# Side-chain changes in a minibinder against a Vitreimonas META domain-containing protein

A phenylalanine stands out from a glycine-rich stretch of strands on the target, a META domain-containing protein from Vitreimonas. The binder modelled against this site is a 68-residue minibinder. Every structure and binding outcome described here comes from computation, not from experiment.

Target sequence: MTLTGAMRFVLNRTNLTGLALASALVAAACASTAPEPPLSGTRWVAQSIEGAPVAYRTPTIEFAADRISGTGGCNRFFGGYTISGDRISFGGVGATEMACEPVVMAQEAAFHTALSSAQTYRREGETLILSSSAGEALVFRAAQ

Starting binder sequence: GPDRPSRIRVTQRDKDGNEKTAYLDLDEDEVILLLGSFTEEEFLELVRQLPVLRELFRRFRFRFRERQ

The two are predicted to dock like this:
């Protein structure tokens, strides 16, 4: 029986209890949980375009993690968006080009102009407001 | 109504705040691109970013048409 063997066994257990580095790795893993993007998973129905009430076929927008989709009334659209704080930017937007009644087409054009001009957003319960440097661009209600 | 080629309008704001517009004319299994003020590189980067455009380029033959 040697004291050296017992000491080595205890030191090995002490080395294994040095899991402080493993605890740091667990903390790093927990830090990898990012919050959901603010608008992701939400759907919206337009109420006004540059202060004018929506009077014809209603535009809609749905937000995914980094993408939008919806209708301008006549044509479906899709695109990208980014959010930083209260700022919002709509990147490239594609839309089909079917013909509808002139008043529907005019409202759709105004919707896309307002959407592309947006620089900030504010969400207040079931209301979403997109604003440009000129003021209120679009007001939406939640589409539940 | 009468048959018409489907068209997709694509817009993007550049770094100066100006909007660029391109058109995609879809005819059967072909896409004709009118790039407007987009360069080919700028437009292809947008295709990488937008899943709808990526799917079109996967499924269809495409060719560029010079701006008039």
């Amino acid at each position: 029986m040697t004291l050296t063997g017992a000491m080595r066994f205890v030191l090995n257990r002490t080395n294994l209890t040095g899991l402080a580095l493993a605890s740091a790795l667990v903390a790093a893993a927990c830090a990898s949980t990012a919050p959901e993007p603010p608008l992701s998973g939400t759907r919206w129905v337009a109420q006004s375009i540059e202060g004018a009430p929506v009077a014809y076929r209603t535009p809609t927008i749905e937000f995914a993690a980094d993408r939008i989709s919806g209708t301008g009334g006549c044509n479906r659209f899709f695109g990208g968006y980014t959010i930083s704080g209260d700022r919002i930017s709509f990147g490239g937007v594609g839309a089909t080009e079917m013909a509808c009644e002139p008043v529907v087409m005019a409202q759709e054009a105004a919707f896309h102009t307002a959407l592309s001009s947006a620089q900030t957003y504010r969400r207040e319960g079931e209301t979403l407001i997109l604003s440009s440097s000129a003021g209120e661009a679009l007001v939406f209600r939640a589409a539940q | 109504g009468p048959d018409r080629p489907s068209r997709i309008r694509v817009t993007q704001r550049d770094k100066d705040g100006n909007e660029k517009t391109a058109y995609l004319d879809l005819d059967e299994d072909e896409v004709i691109l009118l790039l407007g003020s987009f360069t080919e590189e700028e437009f292809l980067e947008l295709v990488r970013q937008l899943p709808v455009l990526r799917e079109l380029f996967r499924r269809f033959r495409f060719r560029f048409r010079e701006r008039q």

In the starting model, binder residues Ile8, Leu50, Val52 and Leu53 gather around that phenylalanine, target Phe78. The binder's first strand also pairs with the target, with backbone hydrogen bonds running from Arg7, Arg9 and Thr11 to target Glu97, Ala95 and Val93, respectively. Each mutant is built on and compared with the current lead, initially this starting design.

## Val52Leu

Val52Leu makes the modelled interaction much weaker. Val52, in the binder's second helix, rests against target Phe78, and the mutant has no reliable placement. Leucine is also hydrophobic, so the difficulty may be one of shape.

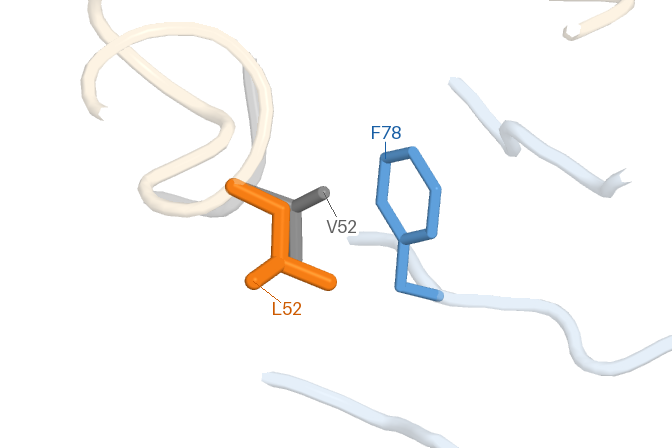
Val52Leu is overlaid on the earlier pose beside target Phe78, with the old side chain gray, the new one orange and the target's residues blue. Throughout, dashed lines are the polar contacts of just the one model drawn; the text follows the consensus of the predictions, so the two can differ.

## Arg7Ala, Arg13Glu, Leu46Glu and Leu53Ile

Together, Arg7Ala, Arg13Glu, Leu46Glu and Leu53Ile weaken the modelled interaction sharply. The original residues meet target Glu97, Ser116 (only faintly), Gly92 and Phe78, respectively. No dependable binding geometry remains, and the shift toward negative charge cannot be separated from the altered packing.

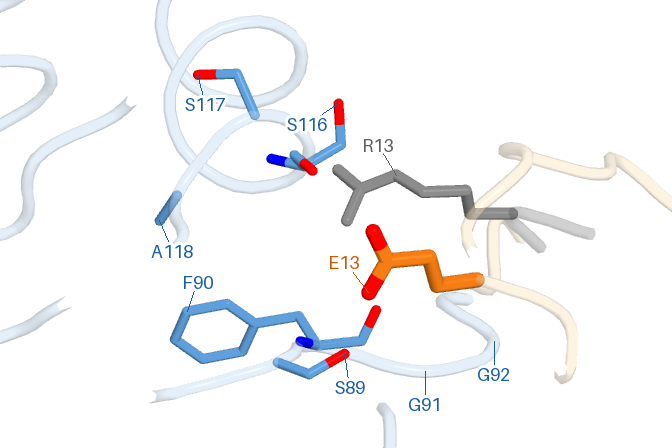
Arg13Glu is overlaid on the earlier pose near target Ser89 to Gly92 and Ser116 to Ala118.

## Arg7Val, Glu19Ala, Val52Asn and Leu53Ala

With Arg7Val, Glu19Ala, Val52Asn and Leu53Ala, the modelled interaction gets far weaker, and the binder's position is uncertain. The mutant removes a positive charge beside target Glu97 and strips hydrophobic surface from the helix facing target Phe78. Either could contribute.

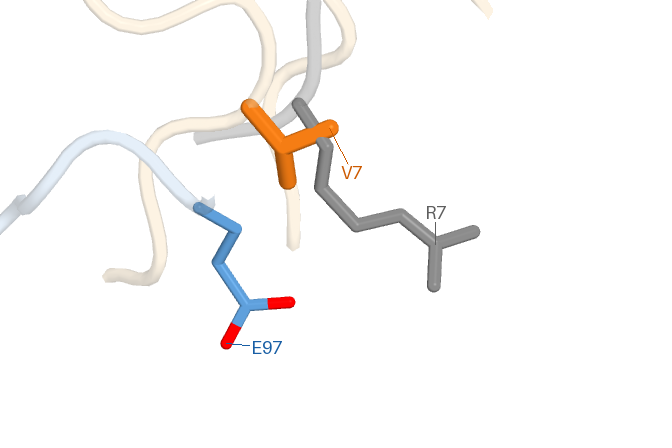
Arg7Val is superimposed on the earlier pose beside target Glu97.

## Val10Ile

Val10Ile weakens the modelled interaction. Val10, in the binder's first strand, only grazes target Val93 and Gly94. Isoleucine keeps these marginal contacts and also brushes target Phe78 as the binder shifts. The contacts do not explain the loss.

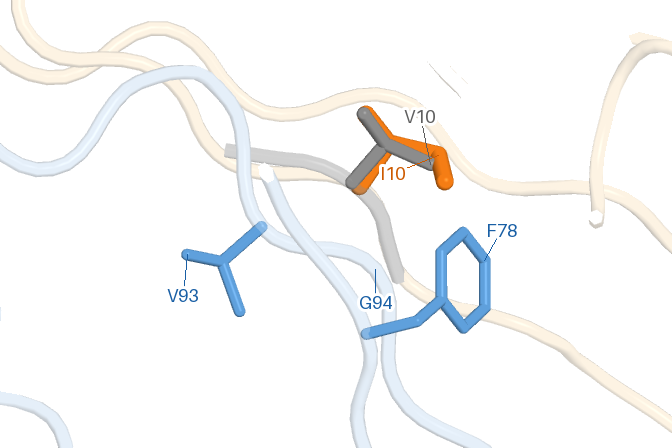
Val10Ile is shown with target Phe78, Val93 and Gly94.

## Arg7Ser, Ile8Arg, Thr11Ile and Arg13Glu

Combining Arg7Ser, Ile8Arg, Thr11Ile and Arg13Glu gives a much weaker modelled interaction, without a credible docked arrangement. All four lie in the binder's pairing strand. Putting charged arginine where Ile8 meets target Phe78 is plausibly costly, but that change is not isolated.

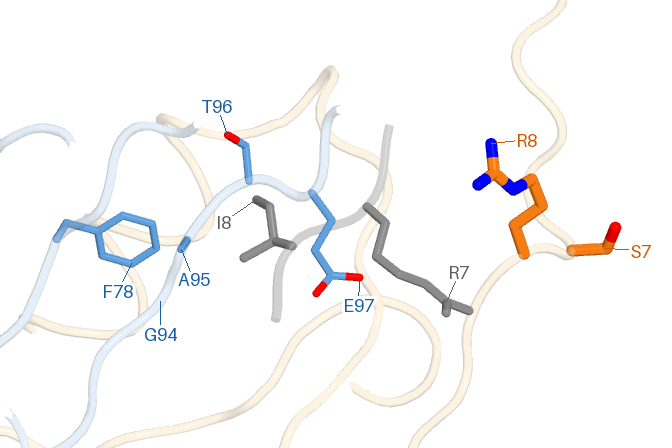
Ile8Arg and Arg7Ser are overlaid on the earlier pose with target Phe78 and Gly94 to Glu97.

## Leu50His

The modelled interaction becomes far weaker with Leu50His. Leu50 reaches from a binder loop onto target Phe78 and Gly79, and the mutant cannot be placed reliably. A polar imidazole probably suits this nonpolar patch less well than leucine does.

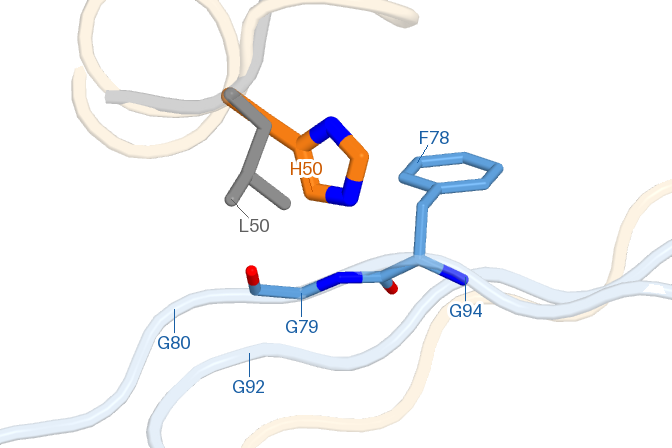
Leu50His is overlaid on the earlier pose among target Phe78, Gly79, Gly80, Gly92 and Gly94.

## Arg7Glu

Arg7Glu greatly weakens the modelled interaction, leaving no well-defined complex. Binder Arg7 lies against target Glu97 and shares a backbone hydrogen bond with it. Glutamate could in principle make the same bond, so repulsion between the carboxylates is a possible contributor.

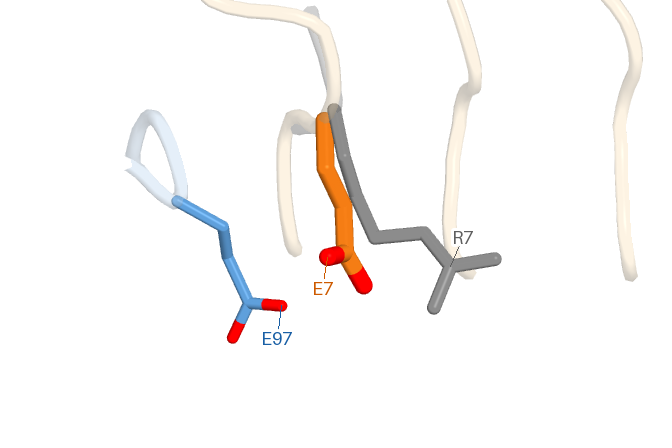
Arg7Glu is superimposed on the earlier pose next to target Glu97.

## Arg9Glu, Gln12Thr, Glu19Gln and Leu53Phe

The mutant carrying Arg9Glu, Gln12Thr, Glu19Gln and Leu53Phe has a much weaker modelled interaction and no trustworthy placement. It reverses the charge of binder Arg9, which forms a salt bridge with target Glu97, and puts a bulkier residue beside target Phe78. The individual effects are unresolved.

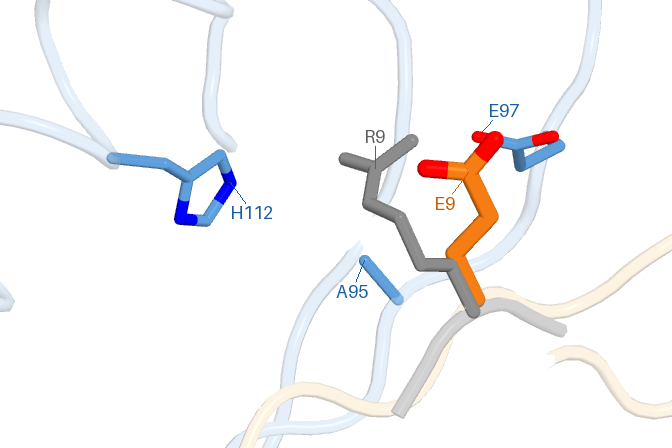
Arg9Glu is overlaid on the earlier pose with target Ala95, Glu97 and His112.

## Arg7Val

On its own, Arg7Val makes the modelled interaction far weaker, and the binder finds no settled position. Valine adds no negative charge beside target Glu97, so repulsion cannot be the whole explanation at binder position 7. Both single changes suggest that arginine's positive charge, its reach or both are important.

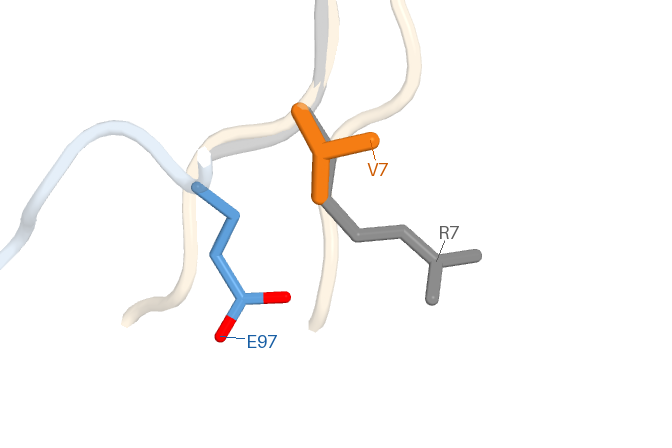
The single Arg7Val change is overlaid on the earlier pose beside target Glu97.

## Gln12Asn, Leu50Tyr, Pro51Tyr and Leu53Ala

Gln12Asn, Leu50Tyr, Pro51Tyr and Leu53Ala jointly leave the modelled interaction much weaker, with its geometry undetermined. In the current lead, Leu50 and Leu53 touch target Phe78, Pro51 touches target Arg67, and Gln12 touches target Gly92. Adding large rings while trimming Leu53 may distort the hydrophobic cluster.

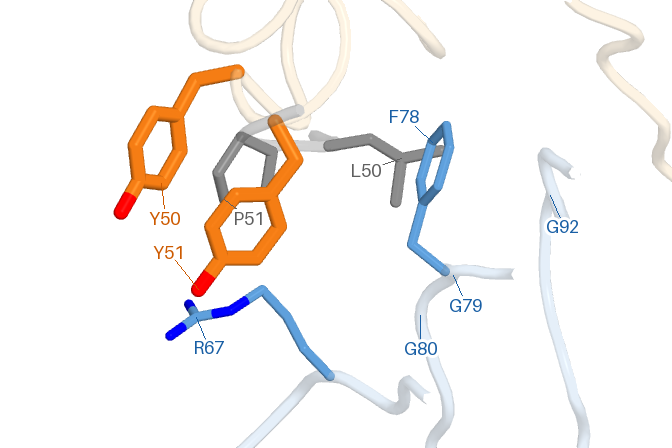
Leu50Tyr and Pro51Tyr are overlaid on the earlier pose with target Arg67, Phe78, Gly79, Gly80 and Gly92.

## Arg9Asp, Thr11Met, Arg13Ser and Leu50Ser

A far weaker modelled interaction follows Arg9Asp, Thr11Met, Arg13Ser and Leu50Ser, and no convincing complex emerges. An acid replaces the salt-bridge partner of target Glu97, and a small polar residue replaces the leucine over target Phe78 and Gly79. No single change can be blamed.

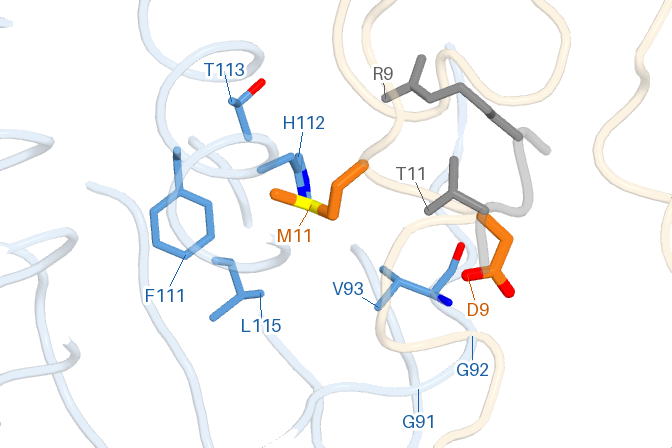
Arg9Asp and Thr11Met are overlaid on the earlier pose near target Gly92, Val93, His112 and their neighbours.

## Arg9Lys

Arg9Lys leaves the modelled interaction essentially unchanged and is not kept. In a shifted pose, lysine retains the backbone hydrogen bond to target Ala95 and the contact with target Glu97, but loses the salt bridge. That bridge therefore appears dispensable.

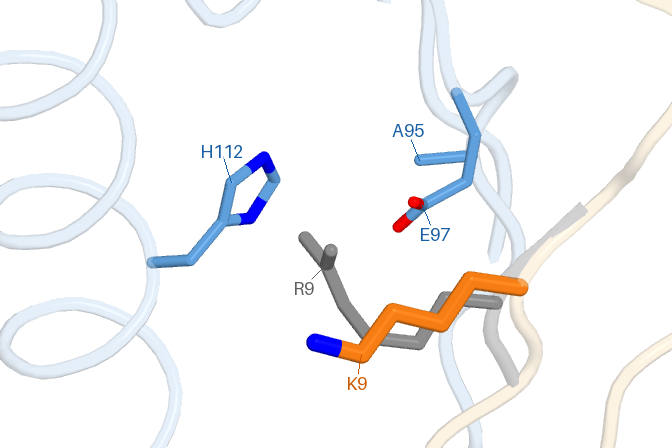
Arg9Lys is shown with target Ala95, Glu97 and His112.

## Thr11Trp

Thr11Trp makes the modelled interaction stronger, and this mutant replaces the starting design as the current lead. Tryptophan keeps threonine's backbone hydrogen bond to target Val93 and adds packing against target Val93, Gly94, Ala95 and His112. Its broad indole probably suits the open surface left by glycine and alanine. The gain comes even though the binder shifts and Arg9 loses its salt bridge to target Glu97.

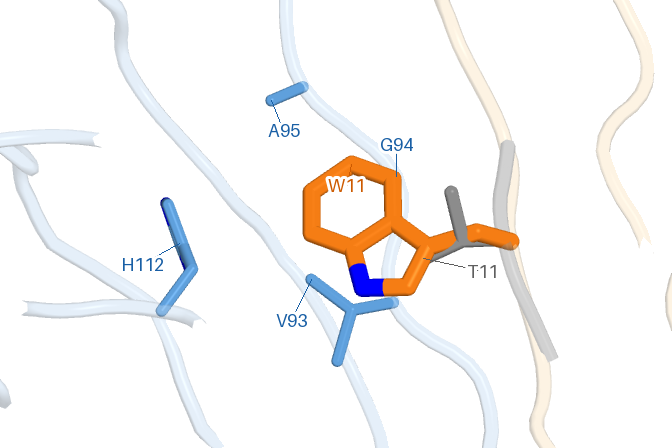
Thr11Trp is shown with target Val93, Gly94, Ala95 and His112, the old binder overlaid on the new pose.

## Gln12Lys, Glu19Leu, Leu34Pro and Phe60Tyr

With Gln12Lys, Glu19Leu, Leu34Pro and Phe60Tyr, the modelled interaction gets far stronger, and all four join Trp11 in the current lead. Lys12 lies against target Gly92 as glutamine does, while the other three positions have no persistent target contact before or after.

The binder shifts again: Pro5 and Ile8 now reach target Thr96, Tyr23 reaches target Glu97, and Leu50 leaves target Phe78. The benefit may come indirectly through this repositioning, but it cannot be assigned to one change.

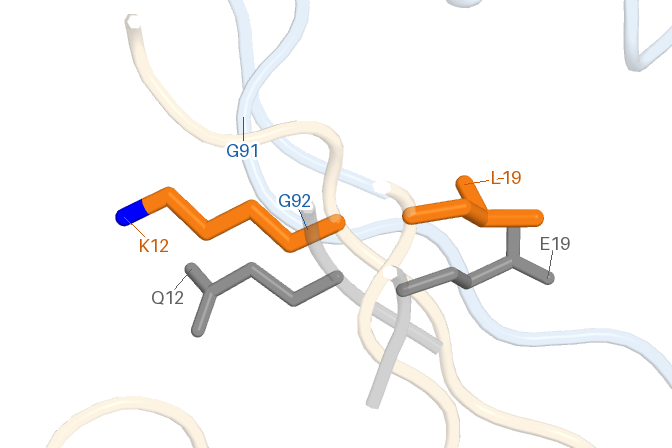
Gln12Lys and Glu19Leu are shown with target Gly91 and Gly92.

## Val52Tyr

The modelled interaction weakens with Val52Tyr. Both side chains touch target Phe78, so contacts alone do not account for the difference. Taken with Val52Leu on the starting design, the result suggests that compact valine fits this helix position better than larger residues do.

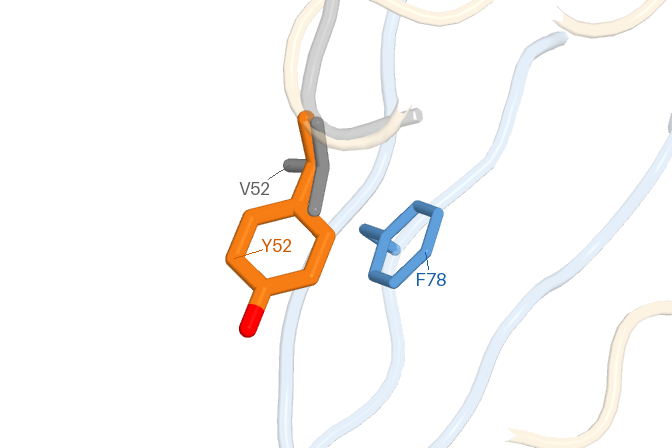
Val52Tyr is shown beside target Phe78.

## Pro5Ala, Trp11Thr, Lys12Met and Leu35Pro

Pro5Ala, Trp11Thr, Lys12Met and Leu35Pro together make the modelled interaction much weaker, with no reliable placement. Removing the indole from target Val93, Gly94, Ala95 and His112 likely contributes. However, the mutant also alters binder residues touching target Thr96, Met98 and Gly92, and adds a loop proline.

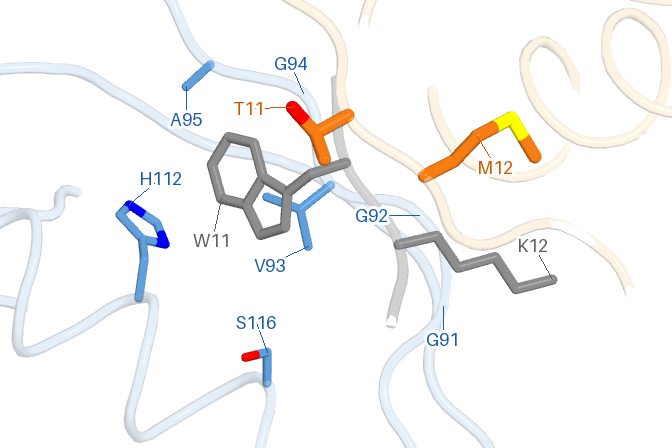
Trp11Thr and Lys12Met are shown with target Gly91 to Ala95, His112 and Ser116.

## Leu46Ser

Leu46Ser weakens the modelled interaction severely. Leu46, in the binder's first helix, covers target Gly92, whereas serine makes no lasting contact. Binder Lys12 also loses target Gly92, and binder Arg13 loses its hydrogen bond to the backbone of target Ser116. The leucine may thus help seat the neighbouring strand.

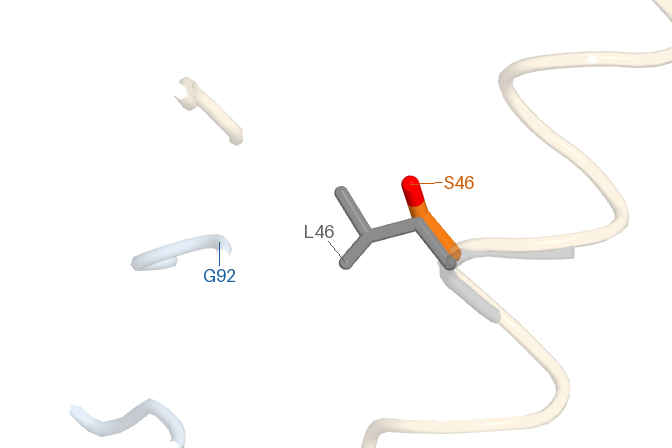
Leu46Ser is shown beside target Gly92.

## Leu50Met

With Leu50Met, the modelled interaction stays about the same, and the current lead stands. Binder Leu50 touches target Gly79 and Gly92, while methionine touches target Phe78, Gly92 and Val93. Contacts from binder Ile8 to target Thr96 and from binder Leu46 to target Gly92 disappear. A flexible nonpolar residue seems tolerated, perhaps because gains and losses balance.

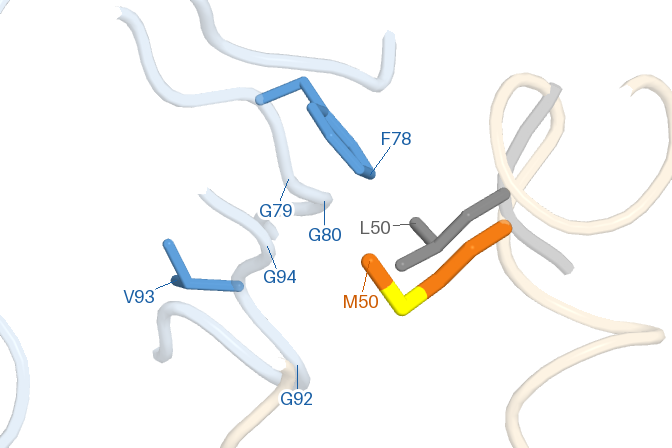
Leu50Met is shown with target Phe78 to Gly80 and Gly92 to Gly94.

## The design carrying Thr11Trp, Gln12Lys, Glu19Leu, Leu34Pro and Phe60Tyr

The best design overall carries these five changes. Its interface is confidently predicted, and its modelled interaction is far stronger than that of the starting design.

Final binder sequence: GPDRPSRIRVWKRDKDGNLKTAYLDLDEDEVILPLGSFTEEEFLELVRQLPVLRELFRRYRFRFRERQ

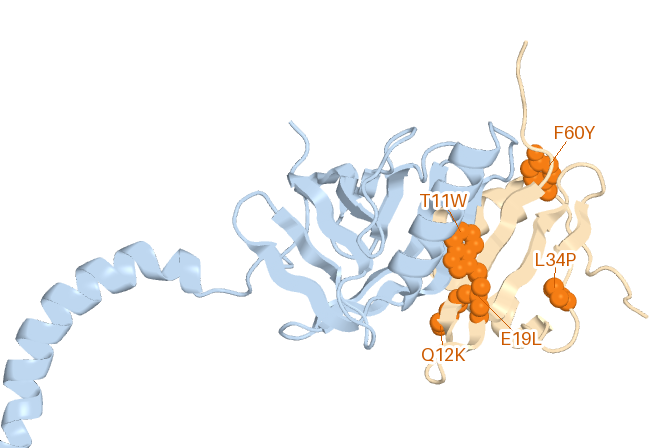
The whole final complex shows the target in pale blue and the binder in pale orange, with side chains that differ from the start as orange spheres.

The predictions favor a binder strand that pairs through positions 7, 9 and 11 with the backbone of target Glu97, Ala95 and Val93. They prefer arginine at 7, accept arginine or lysine at 9, and favor tryptophan over threonine at 11, where it extends to target His112. In the final model, binder Lys12 meets target Gly92, Arg13 hydrogen-bonds to target Ser116, and Asp3 and Pro5 touch target Met98.

Beside that strand, the predictions favor aliphatic packing: binder Ile8, Val52 and Leu53 around target Phe78, with leucine at 46 and leucine or methionine at 50 over target Gly92. They disfavor glutamate or valine at 7, larger residues in place of Val10 or Val52, and polar residues at 46 or 50. Acids at position 9 and alanine at 53 also look unfavorable, although that evidence comes only from combined changes.